Scientist: The surface the antibody covers is mostly one helix, with Q10, Q13 and N17 offering polar side chains beside the rings of F11 and Y14. V7 sits on the same helix, Y111 on a nearby strand and N22 in a loop. The target is nuclear transport factor 2 from Ciliophora.
Target sequence: MADFNSVGLQFVQYYYNQFQVNRAELTNLFTDQSMLSFEGEHFRGTQQIIQKFQSLGMQKISHQIVTHDVQPSSTPGGIIIFVTGLLKMDEDAPMKFTQVFHLNQTPSGSYYVHNTVFRLNLG
Starting antibody, heavy chain then light chain: VH: QVQLVQSGAEVKKPGSSVKVSCKASGGTFSSFILSWVRQAPGQGLEWMGGIIIALGITNYAQKFQGRVTITADESTSTAYMELSSLRSEDTAVYYCARNLLRLPSLALDVWGQGTTVTVSS VL: QSVLTQPPSVSEAPRQRVTISCSGSSSNIGSNDVNWYQQLPGKAPKLLIYYNDDRPSGVSDRFSGSKSGTSASLAISGLQSEDEADYYCAAWDNSLREGVFGGGTQLTVL

Modelled complex:
């Protein structure tokens, strides 16, 4: 049990830190089979996903993680992560967001993102 | 309860490589974040790099980029640091240490005993 | 040259209080937590303070940390001879994308 929670925490901290300071490094977390849903738009594979992240164009973005929940998935070694938090762009007021990740393992045992879904909590 | 035990002292010639091991006991090795830190004689501490074992992600200080490789073997609960193209200024004590889990942080709560590497002709 | 600047040495009498400064920049101390290490002669470093001001279990409350802006301080009260050691501050640097240490401060208890 501590293993899944520890991996989930490490992933969440790494993911959002890199999103803020060096989005290109997130390339290493995705595969050709990965899928992102971002506010209802779908992106498939590392190239489309990273291009979407780069297109956001914000000068300064920060995340404050409020909660995270981690569960093993039915896929052997797979992990589901549910995140709630606050997103701040430049000097704008913070907005609530929710993001879900499904992590799988590569053949070498490293975790990667198979699915992620991002939503602003607007209503 | 977590302990890190490193391999023994090494004497190396310039131009060669050294590979230092760091075996963990206690805790869950696959969930560890490990750093490597060195200290030349009479000098301060210098961060070399680290590994997030669960994610397979390594990060290296710019000074060592291209010469250092950090790996982990989960089946033996052992991490390794290999430094190539050794020079006399690489003479130092090399430490492995466990990061606390909040990132980014340099909070290293468990340290190995250190491995002395001497580079001389 | 160390990215984080510490005085090379400090000294103070027994039972007194000493502070050790650590000066950085917006990319390290200004953005990230500061950690402090004690290193006794011939020993591995020991985590003394983490996340600016937290103490690990087993570290005396005579040790305290603080951070303001791009600078941090380690305070040691009630100085004892066993406090003679080298002390290092450390932080992550966002611009370099690596961990950085101060140059170390040698504490002498006179």
């Amino acid at each position: 049990m501590a293993d899944f929670n520890s991996v989930g925490l490490q992933f969440v901290q790494y993911y959002y830190n890199q999103f803020q300071v060096n989005r290109a490094e997130l390339t290493n977390l995705f595969t050709d089979q990965s899928m992102l849903s971002f506010e209802g738009e779908h992106f498939r594979g590392t190239q489309q996903i990273i291009q979407k992240f780069q297109s956001l164009g914000m000068q300064k973005i920060s995340h404050q993680i409020v909660t995270h929940d981690v569960q093993p998935s039915s896929t052997p070694g797979g992990i589901i992560i549910f995140v709630t938090g606050l997103l701040k762009m430049d000097e704008d007021a913070p907005m609530k967001f929710t993001q879900v990740f499904h992590l799988n393992q590569t053949p070498s045992g490293s975790y990667y993102v198979h699915n992620t879904v991002f939503r602003l909590n607007l209503g | 309860q977590v302990q890190l035990v490193q391999s023994g002292a090494e004497v190396k010639k310039p131009g060669s490589s050294v590979k230092v091991s760091c075996k963990a006991s206690g805790g869950t090795f696959s969930s560890f974040i490990l750093s490597w830190v060195r200290q030349a004689p009479g000098q301060g501490l210098e961060w070399m790099g680290g590994i997030i074992i669960a994610l397979g992600i390594t990060n290296y200080a710019q000074k060592f980029q291209g010469r250092v490789t950090i790996t982990a073997d989960e089946s033996t609960s052992t991490a390794y640091m290999e430094l190539s193209s050794l020079r006399s200024e690489d003479t130092a004590v090399y430490y492995c240490a466990r990061n606390l889990l909040r990132l980014p942080s340099l909070a290293l709560d468990v340290w190995g005993q250190g491995t002395t590497v001497t580079v001389s002709s | 040259q160390s990215v984080l600047t510490q005085p090379p040495s400090v000294s103070e009498a027994p039972r007194q209080r000493v502070t050790i400064s650590c000066s950085g920049s917006s990319s390290n101390i200004g953005s990230n937590d500061v950690n402090w290490y004690q290193q006794l002669p011939g020993k591995a470093p020991k985590l003394l303070i983490y996340y600016n001001d937290d103490r690990p279990s087993g570290v005396s409350d005579r040790f305290s940390g603080s951070k303001s802006g791009t600078s941090a301080s380690l305070a040691i009260s009630g100085l004892q001879s066993e406090d003679e050691a080298d002390y290092y501050c450390a932080a992550w640097d966002n611009s370099l994308r690596e961990g950085v240490f101060g140059g170390g401060t040698q504490l002498t208890v006179l």

Colleague: Numbers here simply count along each chain. And a caution: every structure and outcome we discuss is computed, not measured.

Scientist: I only have budget for variants that improve binding. Do the paired heavy-chain edits I to Q at position 33 and I to A at position 57 qualify?

Colleague: They qualify; binding is predicted to go up, and the pair becomes the running best. In CDR-H1, I33 only packs against target Q10, while Q33 packs there and adds a hydrogen bond. In CDR-H2, A57 still packs on target Y14 despite being smaller. A polar side chain plausibly suits polar Q10 better, but the pair was tested together, so neither edit earns sole credit.

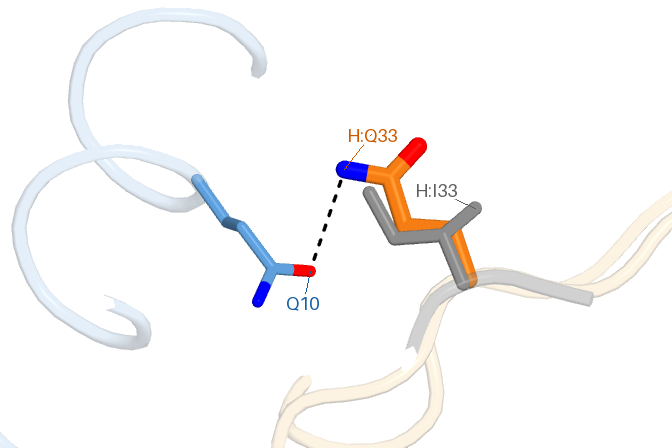
Close-up of heavy-chain I to Q at position 33, with the old side chain gray, the new one orange and target Q10 blue. In every panel, a dashed line is a polar contact in that particular model; only those that persist from model to model count as bonds in the text.

Scientist: Would heavy-chain I to F at position 52 plus light-chain R to F at position 97 make the binder better?

Colleague: Probably not; it looks much worse in the predictions, so the running best stands. Heavy-chain I52, in CDR-H2, packs on target Y14. Light-chain R97, in CDR-L3, packs on target N22, and its side chain hydrogen-bonds to the backbone of V21. With both edits, the model no longer settles on a dependable placement, so new contacts can't be read. One likely factor is that F97 has no polar group to replace arginine's hydrogen bond.

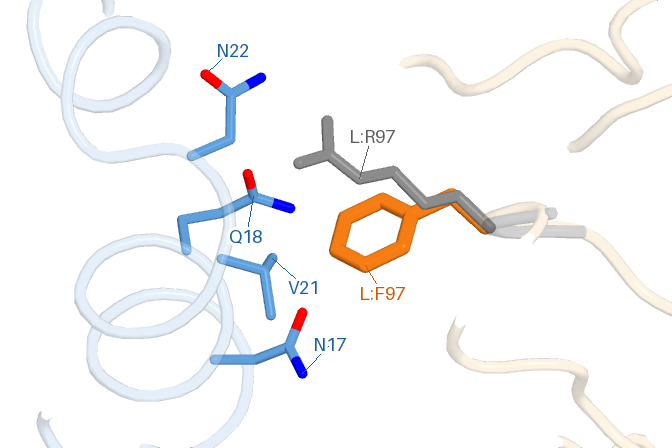
Close-up of light-chain R to F at position 97, laid onto the earlier design's pose, near target N17, Q18, V21 and N22.

Scientist: Answer with up, down, or flat: how does heavy-chain L to N at position 101, joined with light-chain R to W at position 97, affect binding?

Colleague: Down, and steeply, by prediction; the running best is unchanged. L101, in CDR-H3, packs on target Q10, and R97 has the V21 and N22 contacts I just described. The modelled complex loses its reliable pose. Tryptophan gives up arginine's positive charge, and asparagine is more polar than leucine; either could hurt, and the pair doesn't say which does.

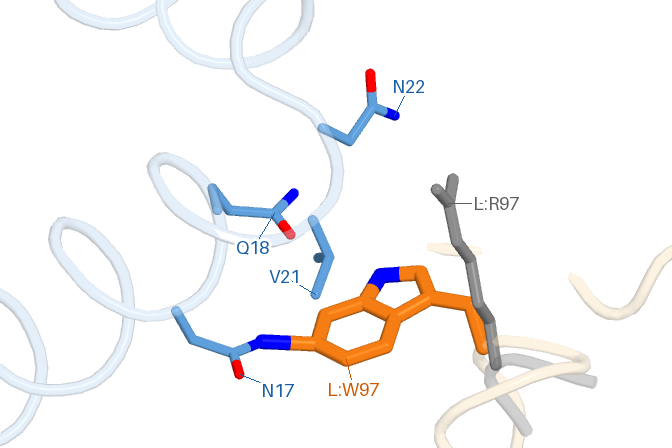
Close-up of light-chain R to W at position 97, near target N17, Q18, V21 and N22.

Scientist: Next step, back on the running best: heavy-chain T to I at position 28 and G to P at position 56. Do they qualify?

Colleague: They don't; binding is predicted to go down sharply, and neither edit is kept. T28, in CDR-H1, has no steady contact with the target, and G56, in CDR-H2, only grazes target S110. So lost contacts don't explain the drop. Proline's rigidity may disturb the loop at position 56, though this step can't separate the two edits.

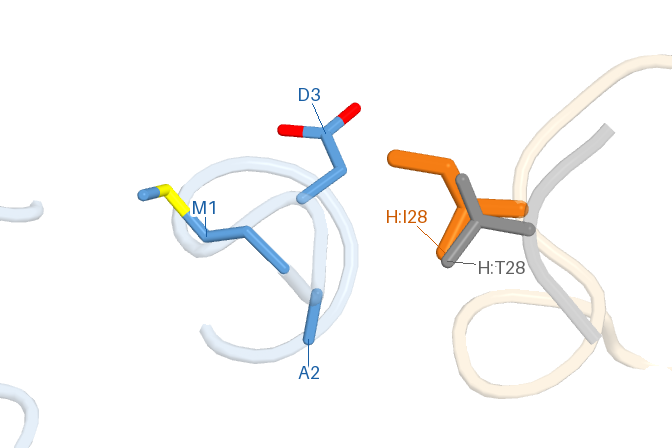
Close-up of heavy-chain T to I at position 28, near target M1, A2 and D3.

Scientist: Would heavy-chain L to V at position 103, on its own, make the binder better?

Colleague: Probably, yes; the predictions favor it, and it joins the running best. L103, in CDR-H3, packs on target Q13 and Y14, and its backbone hydrogen-bonds to Q13. V103 keeps all of that and also packs on Q10. The smaller side chain seems to fit this spot better, and here the gain belongs to a single edit.

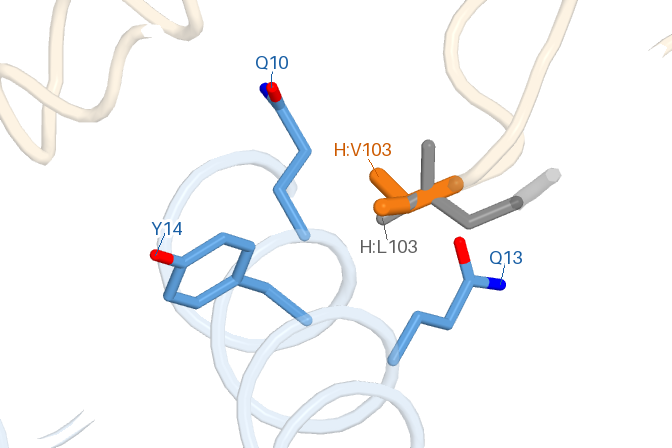
Close-up of heavy-chain L to V at position 103, near target Q10, Q13 and Y14.

Scientist: Up, down, or flat: heavy-chain L to T at position 55 with P to W at position 104?

Colleague: Down, by a wide margin in the predictions, so the running best holds. L55, in CDR-H2, packs on the rings of target F11 and Y14; P104, in CDR-H3, makes only slight contact with N17. No trustworthy pose comes back. Threonine is smaller and more polar than leucine, which probably suits those rings less well, but tryptophan's share of the blame is unknown.

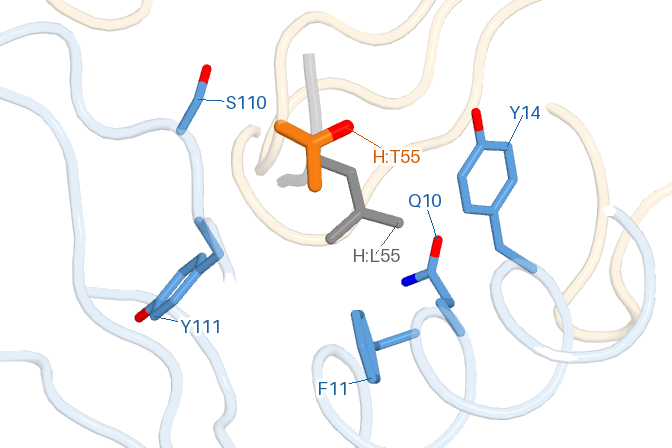
Close-up of heavy-chain L to T at position 55, laid onto the earlier design's pose, near target Q10, F11, Y14, S110 and Y111.

Scientist: Do heavy-chain S to E at position 31 and A to L at position 54 qualify for the budget?

Colleague: They don't; binding is predicted to fall a long way, and both are dropped. S31, in CDR-H1, uses its side chain to hydrogen-bond the backbone of target D3 and its own backbone to hydrogen-bond Q10. A54, in CDR-H2, packs on V7 and pairs backbone to backbone with Y111. The model can't place the double variant with confidence. Glutamate's negative charge near acidic D3 is a plausible problem, as is leucine's extra bulk.

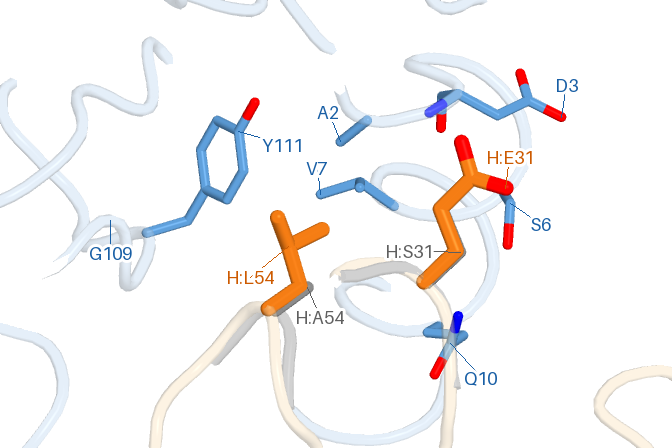
Close-up of heavy-chain S to E at position 31 and A to L at position 54, laid onto the earlier design's pose, near target D3, V7, Q10 and Y111.

Scientist: Would heavy-chain S to Y at position 31, alone, make the binder better?

Colleague: Probably not; it looks far worse in the predictions, and S31 stays in the running best. The same links to target D3 and Q10 are at stake, and the modelled pose is no longer dependable. With only one edit, the loss traces to tyrosine, most likely because it is too large for this spot.

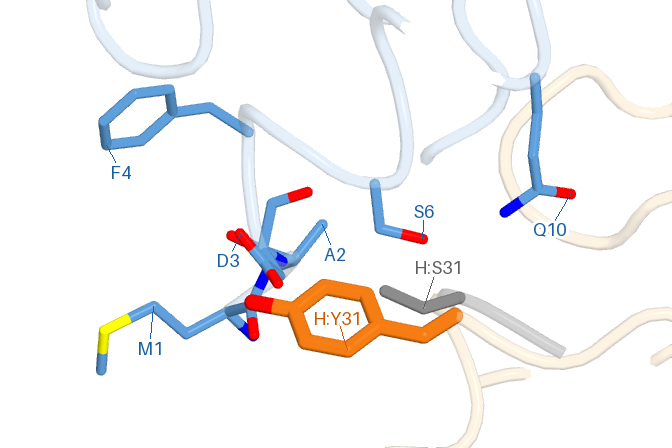
Close-up of heavy-chain S to Y at position 31, laid onto the earlier design's pose, near target D3, S6 and Q10.

Scientist: Up, down, or flat for a smaller edit there: heavy-chain S to T at position 31?

Colleague: Flat, as predicted, so the running best keeps serine. T31 loses the side-chain hydrogen bond to the backbone of target D3 but packs on D3 and S6, and its backbone still hydrogen-bonds to Q10. The exchange seems to balance out: one extra methyl group is tolerated.

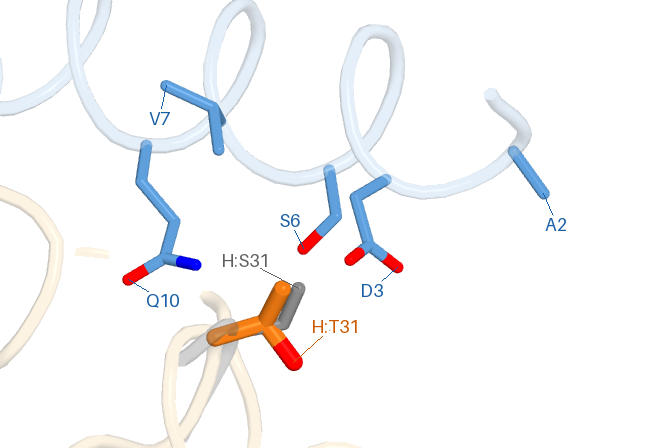
Close-up of heavy-chain S to T at position 31, near target D3, S6 and Q10.

Scientist: Do heavy-chain T to P at position 58 and P to G at position 104 qualify?

Colleague: They don't; binding is predicted to go down heavily, and the running best is untouched. T58, in CDR-H2, brushes target E25, and P104 brushes N17. Such slight contacts don't account for losing the confident pose. A change in loop stiffness is possible, since one edit adds a proline and the other removes one.

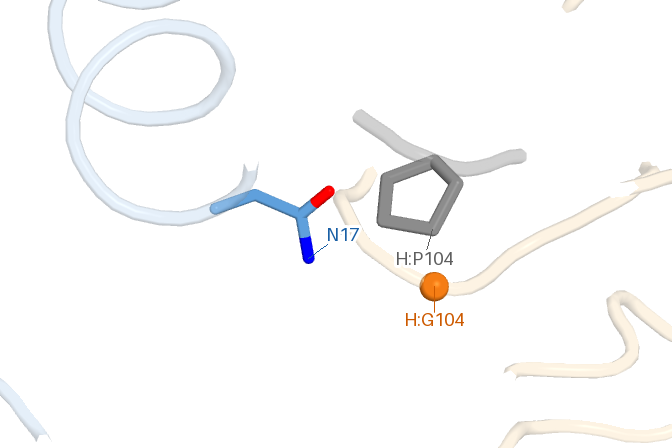
Close-up of heavy-chain P to G at position 104, laid onto the earlier design's pose, near target N17.

Scientist: Would heavy-chain G to Y at position 56 plus light-chain R to Y at position 97 make the binder better?

Colleague: Probably not; the predictions make it worse, though without a collapse, and neither edit is carried forward. Y56 gains nothing, still just grazing target S110. Y97 packs on V21 and N22, and its side chain hydrogen-bonds to V21's backbone. Those contacts look sound, so they don't explain the decline. The lost positive charge at position 97 may matter.

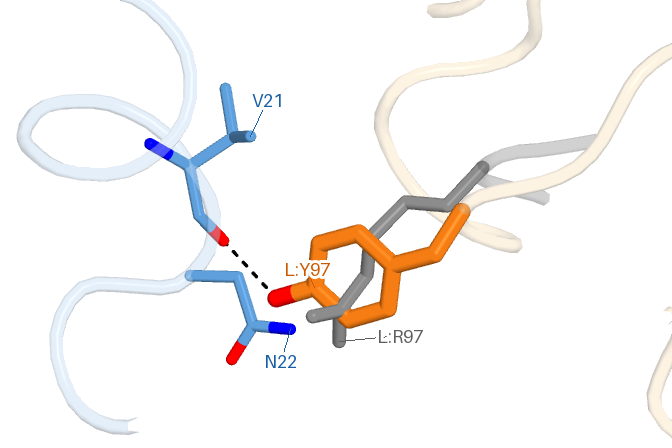
Close-up of light-chain R to Y at position 97, near target V21 and N22.

Scientist: Up, down, or flat: heavy-chain S to K at position 30 and V to R at position 103?

Colleague: Down, and far down, in the predictions; the running best keeps S30 and V103. S30, in CDR-H1, lightly touches target M1 and A2. V103 packs on Q10, Q13 and Y14, with its backbone hydrogen-bonded to Q13. The pose becomes unreliable. A long, charged arginine probably fits poorly where a compact valine sits, but lysine changed too.

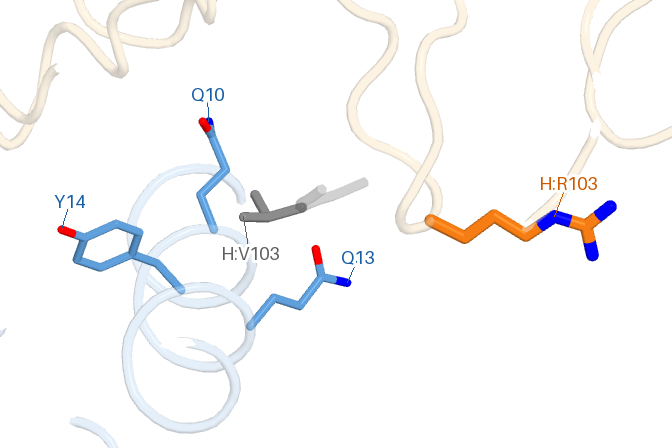
Close-up of heavy-chain V to R at position 103, laid onto the earlier design's pose, near target Q10, Q13 and Y14.

Scientist: Then heavy-chain S to K at position 30 again, now with P to F at position 104. Does that pair qualify?

Colleague: It qualifies; binding is predicted to go up, and the pair enters the running best. K30's side chain hydrogen-bonds to the backbone of target G109, where serine had only glancing contacts. F104 packs on Y14 and N17, where proline barely met N17. An aromatic ring plausibly suits Y14, though the credit is shared. It also shows that K30 can be tolerated, which makes R103 the likelier culprit in the previous step.

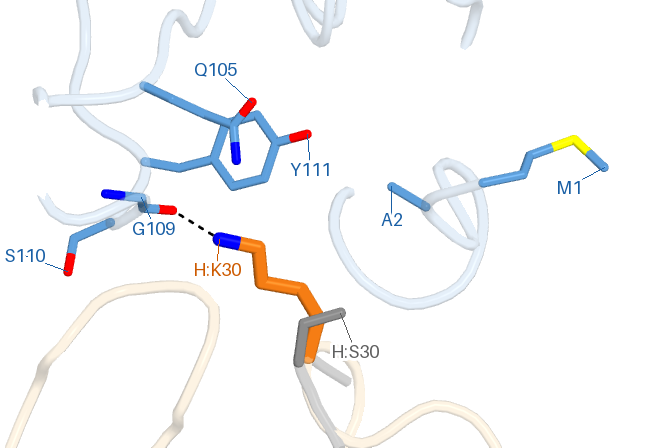
Close-up of heavy-chain S to K at position 30, near target Q105, G109, S110 and Y111.

Scientist: Would heavy-chain L to A at position 55 with G to P at position 56 make the binder better?

Colleague: Probably not; it looks drastically worse by prediction, so both are left out. L55 packs on target F11 and Y14, and alanine offers much less surface to cover them. G56 still has only its faint touch on S110. The pose is again uncertain, and either edit could be responsible.

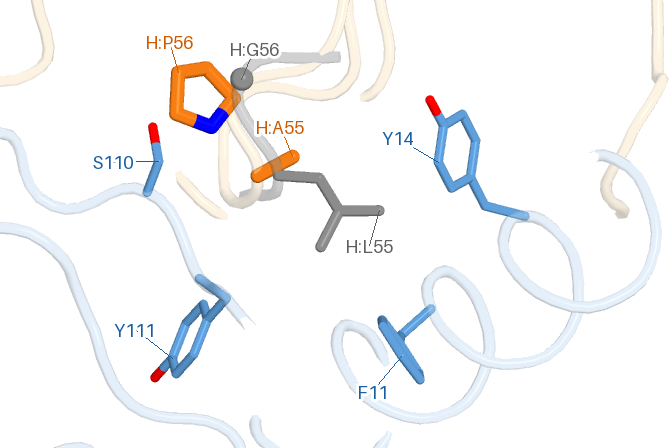
Close-up of heavy-chain L to A at position 55 and G to P at position 56, laid onto the earlier design's pose, near target F11, Y14, S110 and Y111.

Scientist: Up, down, or flat: heavy-chain K to R at position 30 and A to S at position 57?

Colleague: Down, the predictions say, though not drastically; the running best keeps K30 and A57. R30 gives up the hydrogen bond to the backbone of target G109 and forms a salt bridge with D3 instead. S57 still packs on Y14. The contacts don't settle why this is worse; perhaps the new salt bridge doesn't repay the lost hydrogen bond.

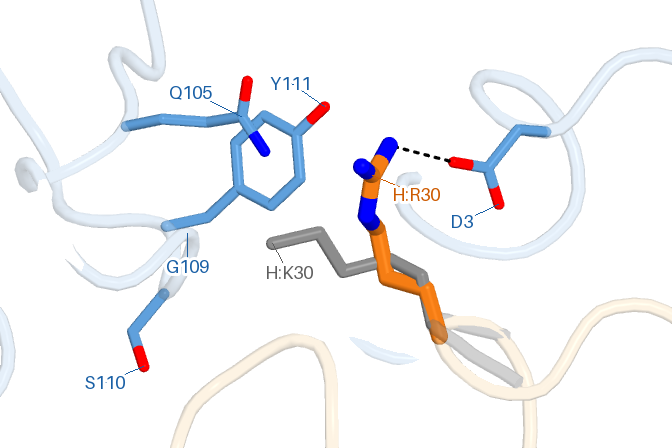
Close-up of heavy-chain K to R at position 30, near target D3, Q105, G109, S110 and Y111.

Scientist: So where does the running best end up?

Colleague: With five heavy-chain edits: S to K at 30, I to Q at 33, I to A at 57, L to V at 103 and P to F at 104. It is predicted to bind far better than the start, with a confident modelled interface.
Final antibody, heavy chain then light chain: VH: QVQLVQSGAEVKKPGSSVKVSCKASGGTFKSFQLSWVRQAPGQGLEWMGGIIIALGATNYAQKFQGRVTITADESTSTAYMELSSLRSEDTAVYYCARNLLRVFSLALDVWGQGTTVTVSS VL: QSVLTQPPSVSEAPRQRVTISCSGSSSNIGSNDVNWYQQLPGKAPKLLIYYNDDRPSGVSDRFSGSKSGTSASLAISGLQSEDEADYYCAAWDNSLREGVFGGGTQLTVL

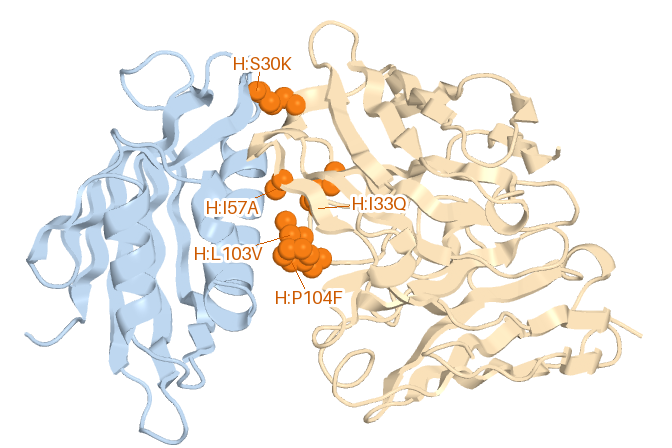
The whole final complex, target pale blue and binder pale orange, with the side chains that differ from the start shown as orange spheres.

Scientist: What does this target want from a binder?

Colleague: The predictions favor a compact, greasy residue at heavy-chain 103, over target Q10, Q13 and Y14; valine is the clearest single gain. At 31 they favor something small: serine and threonine come out even, while tyrosine fails alone. Keep L55 over F11 and Y14, since both smaller replacements fail, though each had a partner.

The rest rests on paired edits, so hold it more loosely. Q33 suits Q10, A57 is enough beside Y14, K30 reaches G109, and F104 covers Y14 and N17. Keep light-chain R97 near V21 and N22; all three aromatic replacements come in pairs that lose. Avoid proline at heavy-chain 56, which sits in two steep losses, and be wary of a large charged residue at 103 or an acidic one at 31, close to D3.